# Mutating a nanobody against ThiS

The target is the thiamine biosynthesis protein ThiS from Xanthomonadales: MKIEVSLFGAFRDFEPDALVALEIPAASRVSDLRRALSAHGSAHWVGFKQGLMERSAFASATCILRDHEPLPEGERIVVLPPVGGG

The starting nanobody is: QVQLQESGGGLVQAGGSLRLSCAASGRTSSISNMGWYRQAPGKERELVATIDRGGSTLYADSVRGRFTIARDNAKNTVYLQMNSLNPEDTAVYYCNALDISYALPRPEEYWGQGTQVTVSS

In silico complex, binder last:
């Protein structure tokens, strides 16, 4: 499945459009997205630390997403860091 | 497009309580998440609590059990009830709102001006 993640706060400046597209296995959970996005950040983002990802939340337009929950299909997903922008 | 106005800050003794309010105005129909961040002197702005449109909440560990976030969708207002306050809660508290609707090219984030909370020992 293809997932597009919008980057907020401390994540925003890692990408020029504040967006990341990832491909992950079908029927993945939020924890699988967290792991995939963390791997992406480790490979591509200058100054990225895994502690930032561990403390961050994921949300859709309607709800906060928990790690054990399946990823919603066809919904915009955002990552919310513990440290806000300015 | 969206304006946020905080109120309810002030000076309170340790162990006391305060209730912050944040009213959203403007194009509020697409706001998905509302919440509170805080920034103490010399520190980064940190998430305190957030609530989605359906009422699900997330709290920072440092405030869990002491702070409660609530949302009145009809008034486009979010509240933060802060109990058992201690001096470490002293900070400027900022209201935050997210619009993650597909009506926008990308999600938008809005901030209030901040309200000071000071907890004396």
């Amino acid at each position: 499945m293809k997932i597009e993640v919008s980057l907020f706060g401390a994540f925003r400046d890692f990408e020029p459009d504040a967006l990341v597209a990832l491909e992950i296995p079908a029927a993945s959970r939020v924890s699988d997205l967290r792991r995939a996005l963390s791997a992406h950040g480790s490979a591509h983002w200058v100054g990225f630390k895994q502690g930032l990802m561990e403390r961050s939340a994921f949300a859709s337009a309607t709800c906060i997403l928990r790690d054990h929950e399946p990823l919603p299909e066809g919904e915009r997903i955002v990552v919310l860091p513990p440290v806000g922008g300015g | 497009q969206v304006q946020l106005q905080e109120s309810g800050g002030g000076l309170v003794q340790a162990g006391g309580s305060l209730r912050l309010s944040c009213a959203a105005s403007g194009r509020t129909s697409s706001i998905s998440n509302m919440g509170w961040y805080r920034q103490a002197p010399g520190k980064e702005r940190e998430l305190v609590a957030t609530i989605d449109r359906g009422g699900s909440t997330l709290y920072a560990d440092s405030v869990r059990g002491r702070f409660t976030i609530a949302r009145d969708n009809a008034k486009n207002t979010v509240y933060l009830q802060m109990n058992s306050l201690n001096p470490e809660d002293t900070a400027v508290y900022y209201c935050n709102a997210l619009d993650i609707s597909y009506a926008l090219p990308r999600p938008e984030e809005y901030w209030g001006q901040g309200t000071q909370v000071t907890v004396s020992s």

Both chains are numbered sequentially, without an antibody numbering scheme. All structures and binding outcomes here are computed predictions, and none comes from an assay.

The nanobody's CDR3 covers the target's hydrophobic Phe8, Val78 and Leu80 and runs alongside its Arg76. CDR1 and CDR2 meet the target loop around Ala61 to Ile64, while the framework holds the target's tail from Pro82 onward.

## 1. Position 32

Isoleucine in place of Ser32 in CDR1 is predicted to impair binding. The serine rests against target Ala61, where a larger, branched side chain may not fit. The variant has no reliable pose, so crowding is only an inference.

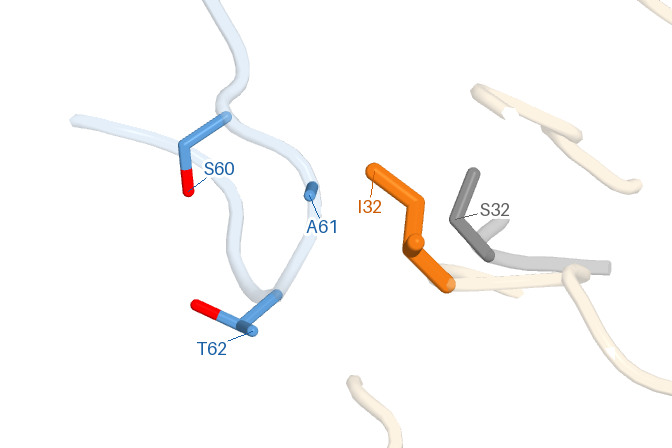
Isoleucine (orange) in place of Ser32 (gray), with target Ser60, Ala61 and Thr62 in blue. Only one of the repeated predictions is pictured each time, with dashes for its possible hydrogen bonds; only those that persist from model to model count as bonds in the text.

## 2. Positions 53, 54 and 105

Isoleucine in place of Arg53, with glutamine in place of both Gly54 and Pro105, is disfavored by the calculation. The original CDR2 pair grazes target Thr62, and Pro105 in CDR3 brushes target Arg76. Losing a glycine and a proline could alter loop shape, but there is no dependable model to confirm it.

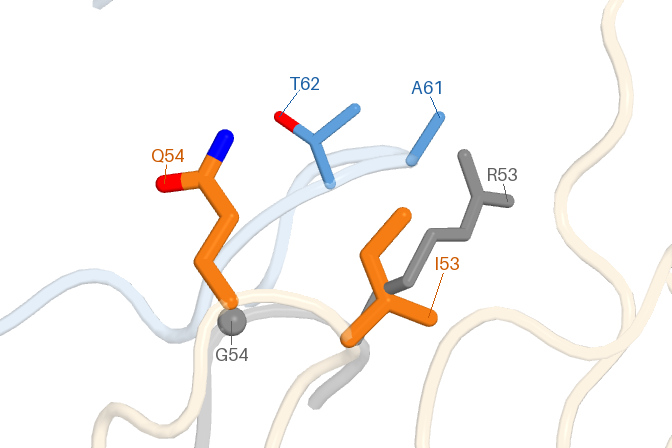
Isoleucine in place of Arg53 and glutamine in place of Gly54, near target Ala61 and Thr62.

## 3. Positions 102, 104 and 109

This variant puts aspartate in place of Tyr102, tryptophan in place of Leu104 and phenylalanine in place of Glu109, and is expected to reduce affinity. In the starting CDR3, Tyr102 lies against target Glu75 and Arg76, the Leu104 backbone hydrogen-bonds to that arginine, and Glu109 touches target Phe8. Losing the tyrosine ring is one plausible cost, though the new contacts are uncertain.

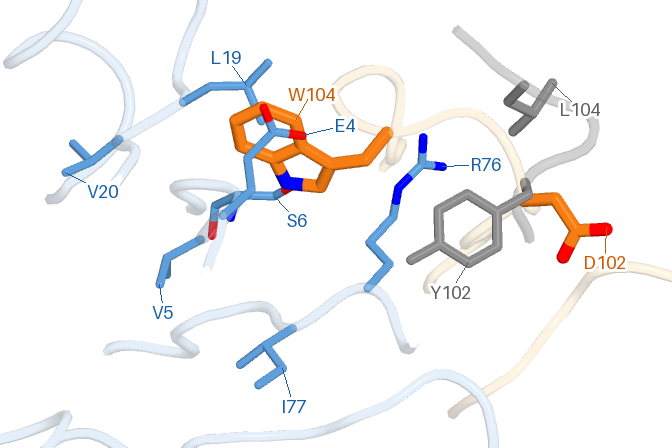
Tryptophan in place of Leu104 and aspartate in place of Tyr102, overlaid on the earlier pose near target Ser6, Leu19 and Arg76.

## 4. Position 58

Glutamine in place of Leu58 in CDR2 is predicted to diminish binding. The leucine only skims target Ala57 and Ile64. A polar amide may suit those nonpolar neighbors less well, but such light contacts explain little, and the variant cannot be placed with confidence.

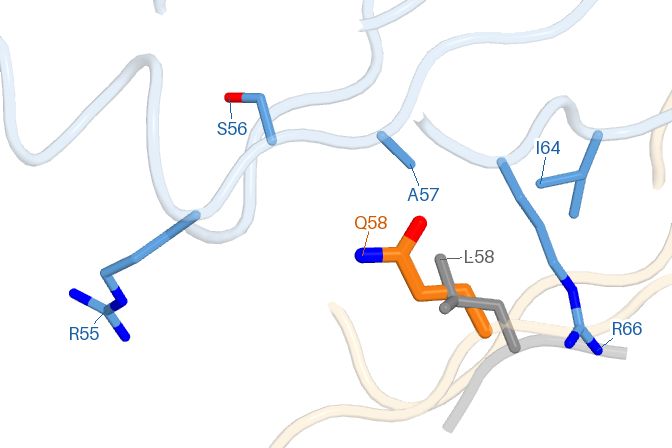
Glutamine in place of Leu58, near target Ala57, Ile64 and Arg66.

## 5. Position 106

With proline in place of Arg106 in CDR3, the variant is disfavored by the calculation. The arginine makes glancing contact with target Asp17 and Arg76. Proline restricts the backbone and removes its amide hydrogen, which may distort the loop, although no trustworthy pose emerges.

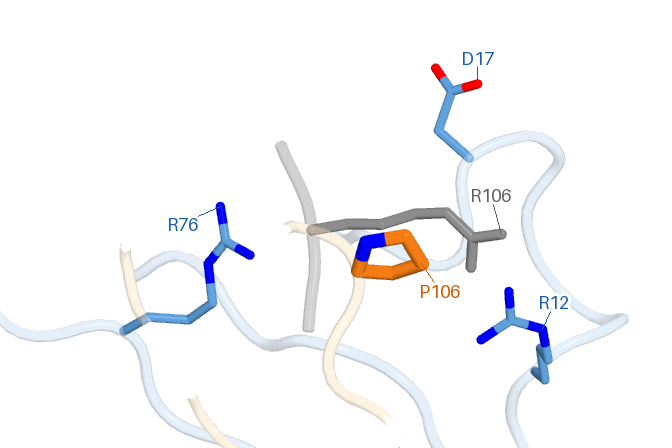
Proline in place of Arg106, with target Arg12, Asp17 and Arg76.

## 6. Positions 33, 102 and 106

Leucine in place of Asn33, phenylalanine in place of Tyr102 and glutamate in place of Arg106 are together predicted to boost binding greatly. This becomes the best design so far, and all three mutations carry forward.

In CDR1, Asn33 grazes target Ser60 and Ile64, whereas leucine lightly touches the nonpolar target residues Ala59, Ile64 and Leu80. Phe102 keeps the ring against target Glu75 and Arg76 but gives up a hydrogen bond to the latter's backbone. Glu106 swaps positive charge for negative near that same arginine, which may relieve repulsion. Elsewhere, binder Ser32 gains a hydrogen bond to the backbone of target Ala61, and binder Asp52 loses its packing against target Thr62. No single mutation can be credited.

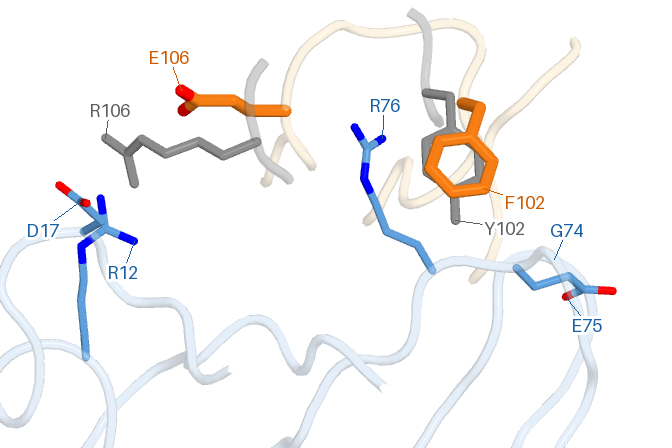
Phenylalanine in place of Tyr102 and glutamate in place of Arg106, with target Asp17, Glu75 and Arg76.

## 7. Position 98

Glycine in place of Leu98 in CDR3 is expected to reduce affinity sharply. The leucine sits against target Phe8 and Leu80. The variant's pose is unresolved, but deleting the side chain probably leaves a gap over this hydrophobic patch and loosens the loop.

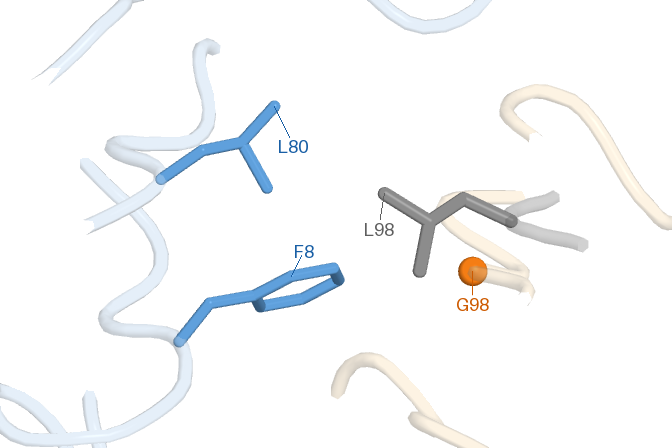
Glycine in place of Leu98, opposite target Phe8 and Leu80.

## 8. Positions 102, 103 and 106

Tyrosine in place of Phe102, with aspartate in place of both Ala103 and Glu106, is strongly disfavored by the calculation. Tyrosine restores the hydrogen bond to the backbone of target Arg76, Asp106 still brushes that residue, and position 103 has no lasting target contact before or after. Binder Trp111 also gains packing against target Gly85. These contacts do not explain the loss, and they show that an added hydrogen bond need not mean a better prediction.

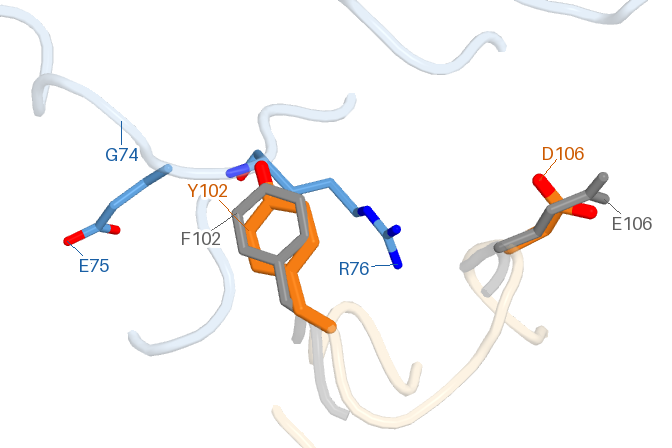
Tyrosine in place of Phe102 and aspartate in place of Glu106, beside target Gly74, Glu75 and Arg76.

## 9. Position 104

Glutamate in place of Leu104 is predicted to impair binding severely. The leucine hydrogen-bonds to target Arg76 through its backbone. An acid might seem a natural partner for that arginine, yet no reliable pose results. Another negative charge near binder Glu106 may be unfavorable.

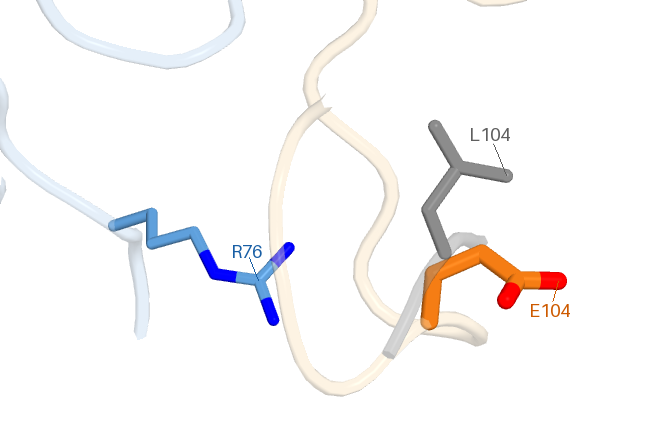
Glutamate in place of Leu104, overlaid on the earlier pose beside target Arg76.

## 10. Positions 53, 101 and 109

Combining asparagine in place of both Arg53 and Ser101 with aspartate in place of Glu109 is predicted to diminish binding greatly. Beforehand, Arg53 skims target Thr62, the Ser101 backbone bonds to target Arg76, and Glu109 leans on target Phe8. The shorter aspartate might not reach that ring, but with simultaneous mutations and an uncertain pose, the cause stays open.

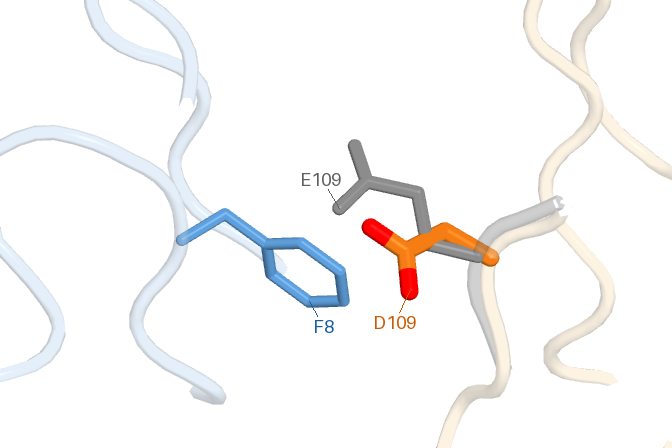
Aspartate in place of Glu109, overlaid on the earlier pose near target Phe8.

## 11. Positions 31, 102 and 109

This variant has leucine in place of Ile31, aspartate in place of Phe102 and glutamine in place of Glu109, and is heavily disfavored by the calculation. The nanobody adopts a different pose. Residue 102 leaves target Glu75 and Arg76 to form a salt bridge with target Arg55 and touch target Pro82. Residue 109 moves from target Phe8 to graze the target's Thr62 to Ile64 stretch, and residue 31 newly brushes target Val83. The salt bridge apparently cannot make up for the lost arrangement.

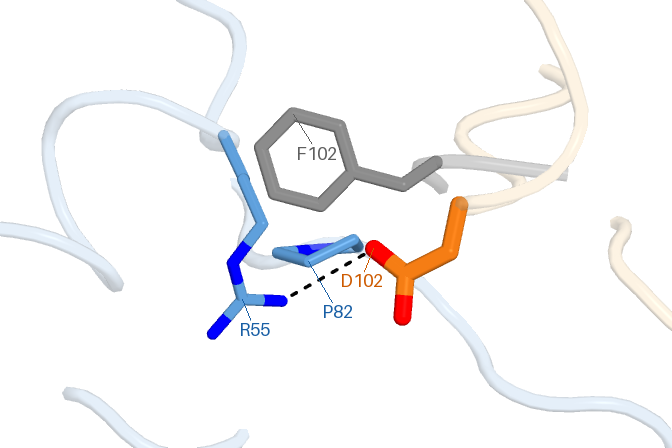
Aspartate in place of Phe102, with the old binder overlaid on the new pose near target Arg55 and Pro82.

## 12. Positions 56, 57 and 109

Asparagine in place of Ser56, serine in place of Thr57 and alanine in place of Glu109 are expected to reduce affinity substantially. In CDR2, Ser56 lightly touches target Ile64 and Arg66, and the Thr57 backbone bonds to that arginine. Alanine at 109 would offer target Phe8 less surface, but without a credible pose, either loop could be responsible.

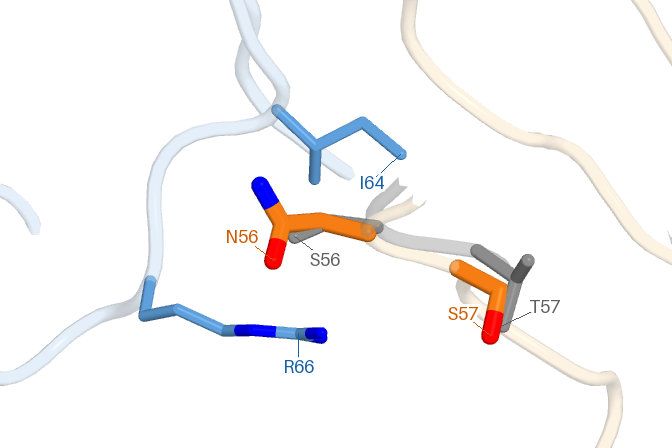
Serine in place of Thr57 and asparagine in place of Ser56, near target Ile64 and Arg66.

## 13. Position 98

Isoleucine in place of Leu98 is predicted to improve binding, and it carries forward in the best design so far. Both side chains contact target Phe8 and Leu80. The gains appear elsewhere, as binder Asp52, Ile100 and Pro107 add packing against target Ile64, Arg76 and Val78, respectively. Branching closer to the backbone may settle CDR3 while preserving the hydrophobic bulk that glycine lacks.

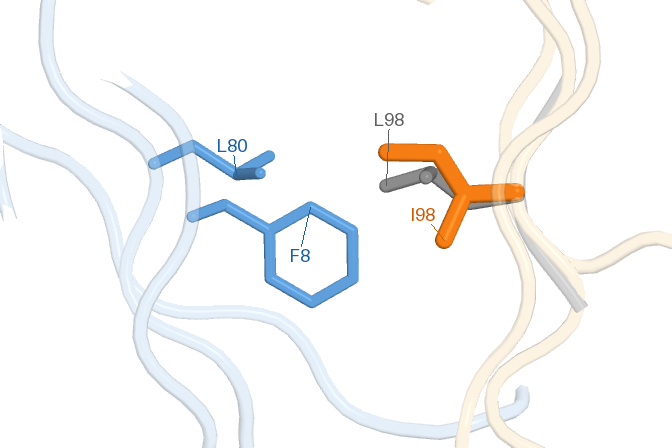
Isoleucine in place of Leu98, opposite target Phe8 and Leu80.

## 14. Position 104

Asparagine in place of Leu104 leaves predicted binding about the same, so leucine stays. The backbone hydrogen bond to target Arg76 survives, although binder Leu33 and Phe102 lose packing against target Ala59 and Gly74, respectively. Tolerance of a neutral polar residue suggests that glutamate's problem here is its charge or shape more than the loss of leucine.

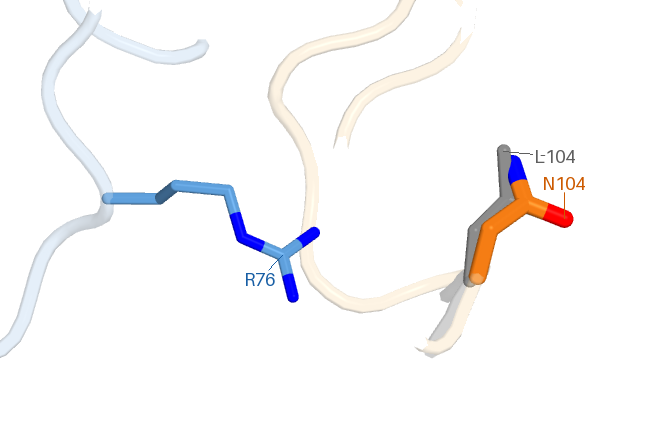
Asparagine in place of Leu104, beside target Arg76.

## 15. Positions 53, 57 and 100

Putting asparagine in place of Arg53, aspartate in place of Thr57 and glutamine in place of Ile100 is predicted to impair binding greatly. The two CDR2 residues make only light contact in the best design so far, whereas Ile100 nestles among target Ala59, Ser60, Ala61, Arg76 and Val78. A polar amide there is a likely cost, although that mutation is not tested alone and the new pose is uncertain.

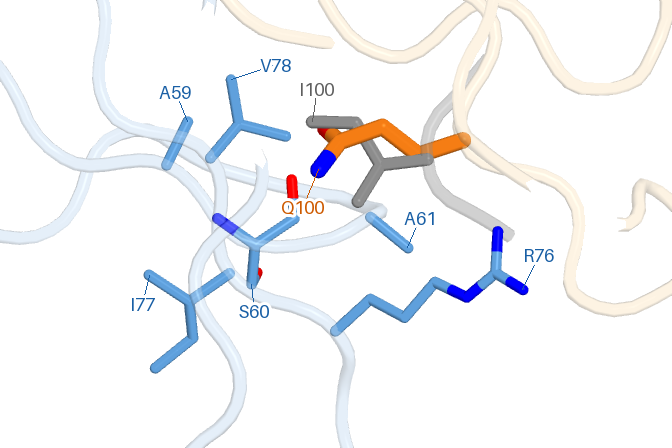
Glutamine in place of Ile100, with target Ala59, Ser60, Ala61, Arg76 and Val78.

## 16. Position 102

Glutamate in place of Phe102 is expected to reduce affinity steeply. The ring spans target Gly74, Glu75 and Arg76, while glutamate keeps only the arginine contact. Binder Ser56 gains a hydrogen bond to target Arg66, and binder Asp52 loses packing against target Ile64. The site seems to prefer a broad aromatic face, and target Glu75 may repel an acid, which also fits both variants carrying Asp102.

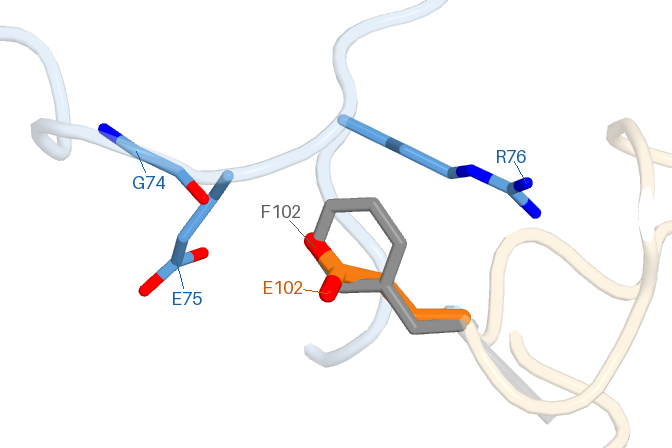
Glutamate in place of Phe102, beside target Gly74, Glu75 and Arg76.

## 17. Positions 32, 52 and 56

With valine in place of Ser32, arginine in place of Asp52 and threonine in place of Ser56, the variant is strongly disfavored by the calculation. Ser32 and Asp52 hydrogen-bond to the target backbone at Ala61 and Ile64, respectively, while Ser56 is peripheral. Valine lacks serine's hydroxyl, and arginine is much longer than aspartate and opposite in charge. Both bonds may be lost, though no firm pose shows this.

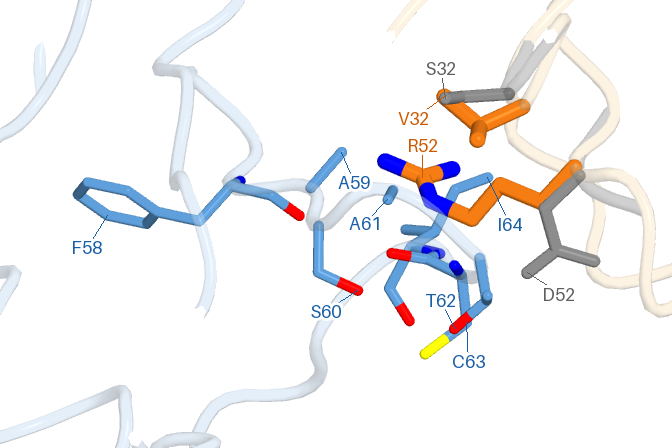
Arginine in place of Asp52 and valine in place of Ser32, overlaid on the earlier pose along target Ala61 to Ile64.

## What this target wants

The best design overall is variant 13, with leucine in place of Asn33, isoleucine in place of Leu98, phenylalanine in place of Tyr102 and glutamate in place of Arg106. Together these are expected to enhance affinity greatly over the start, and the interface is modelled with confidence.

Its sequence is: QVQLQESGGGLVQAGGSLRLSCAASGRTSSISLMGWYRQAPGKERELVATIDRGGSTLYADSVRGRFTIARDNAKNTVYLQMNSLNPEDTAVYYCNAIDISFALPEPEEYWGQGTQVTVSS

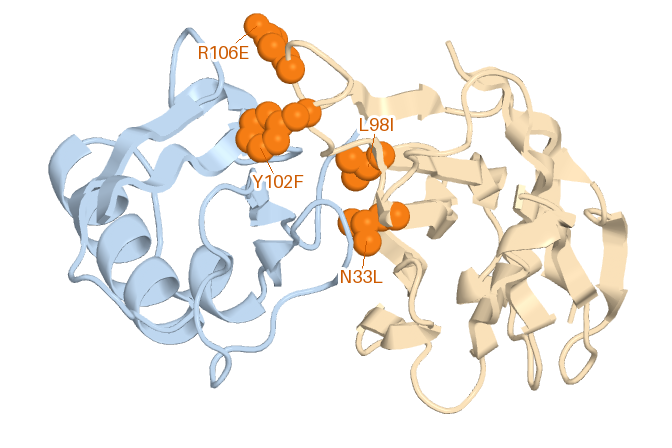
The final complex, with the target pale blue, the binder pale orange and the side chains that differ from the start as orange spheres.

The predictions favor a hydrophobic CDR3 face: isoleucine at 98 over target Phe8 and Leu80, Ile100 and Pro107 against target Val78, and an aromatic ring at 102 along target Gly74 to Arg76. The backbone at binder positions 101, 104 and 105 holds target Arg76, so loop shape probably matters too. Leu33 and Glu106 are favored as a set with Phe102.

Around this core, the favored design keeps the small, polar Ser32 and Asp52 bonded to the target backbone. Its framework residues Glu44, Arg45, Leu47 and Trp111 hold the target's tail, though no variant tests them.

The calculations argue against glycine at binder position 98, glutamate at 102 or 104, proline at 106, isoleucine at 32 and glutamine at 58. Every variant that replaces Glu109 is also disfavored, but always alongside other mutations. Overall, the predictions favor refining the existing packing over trading it for new polar contacts.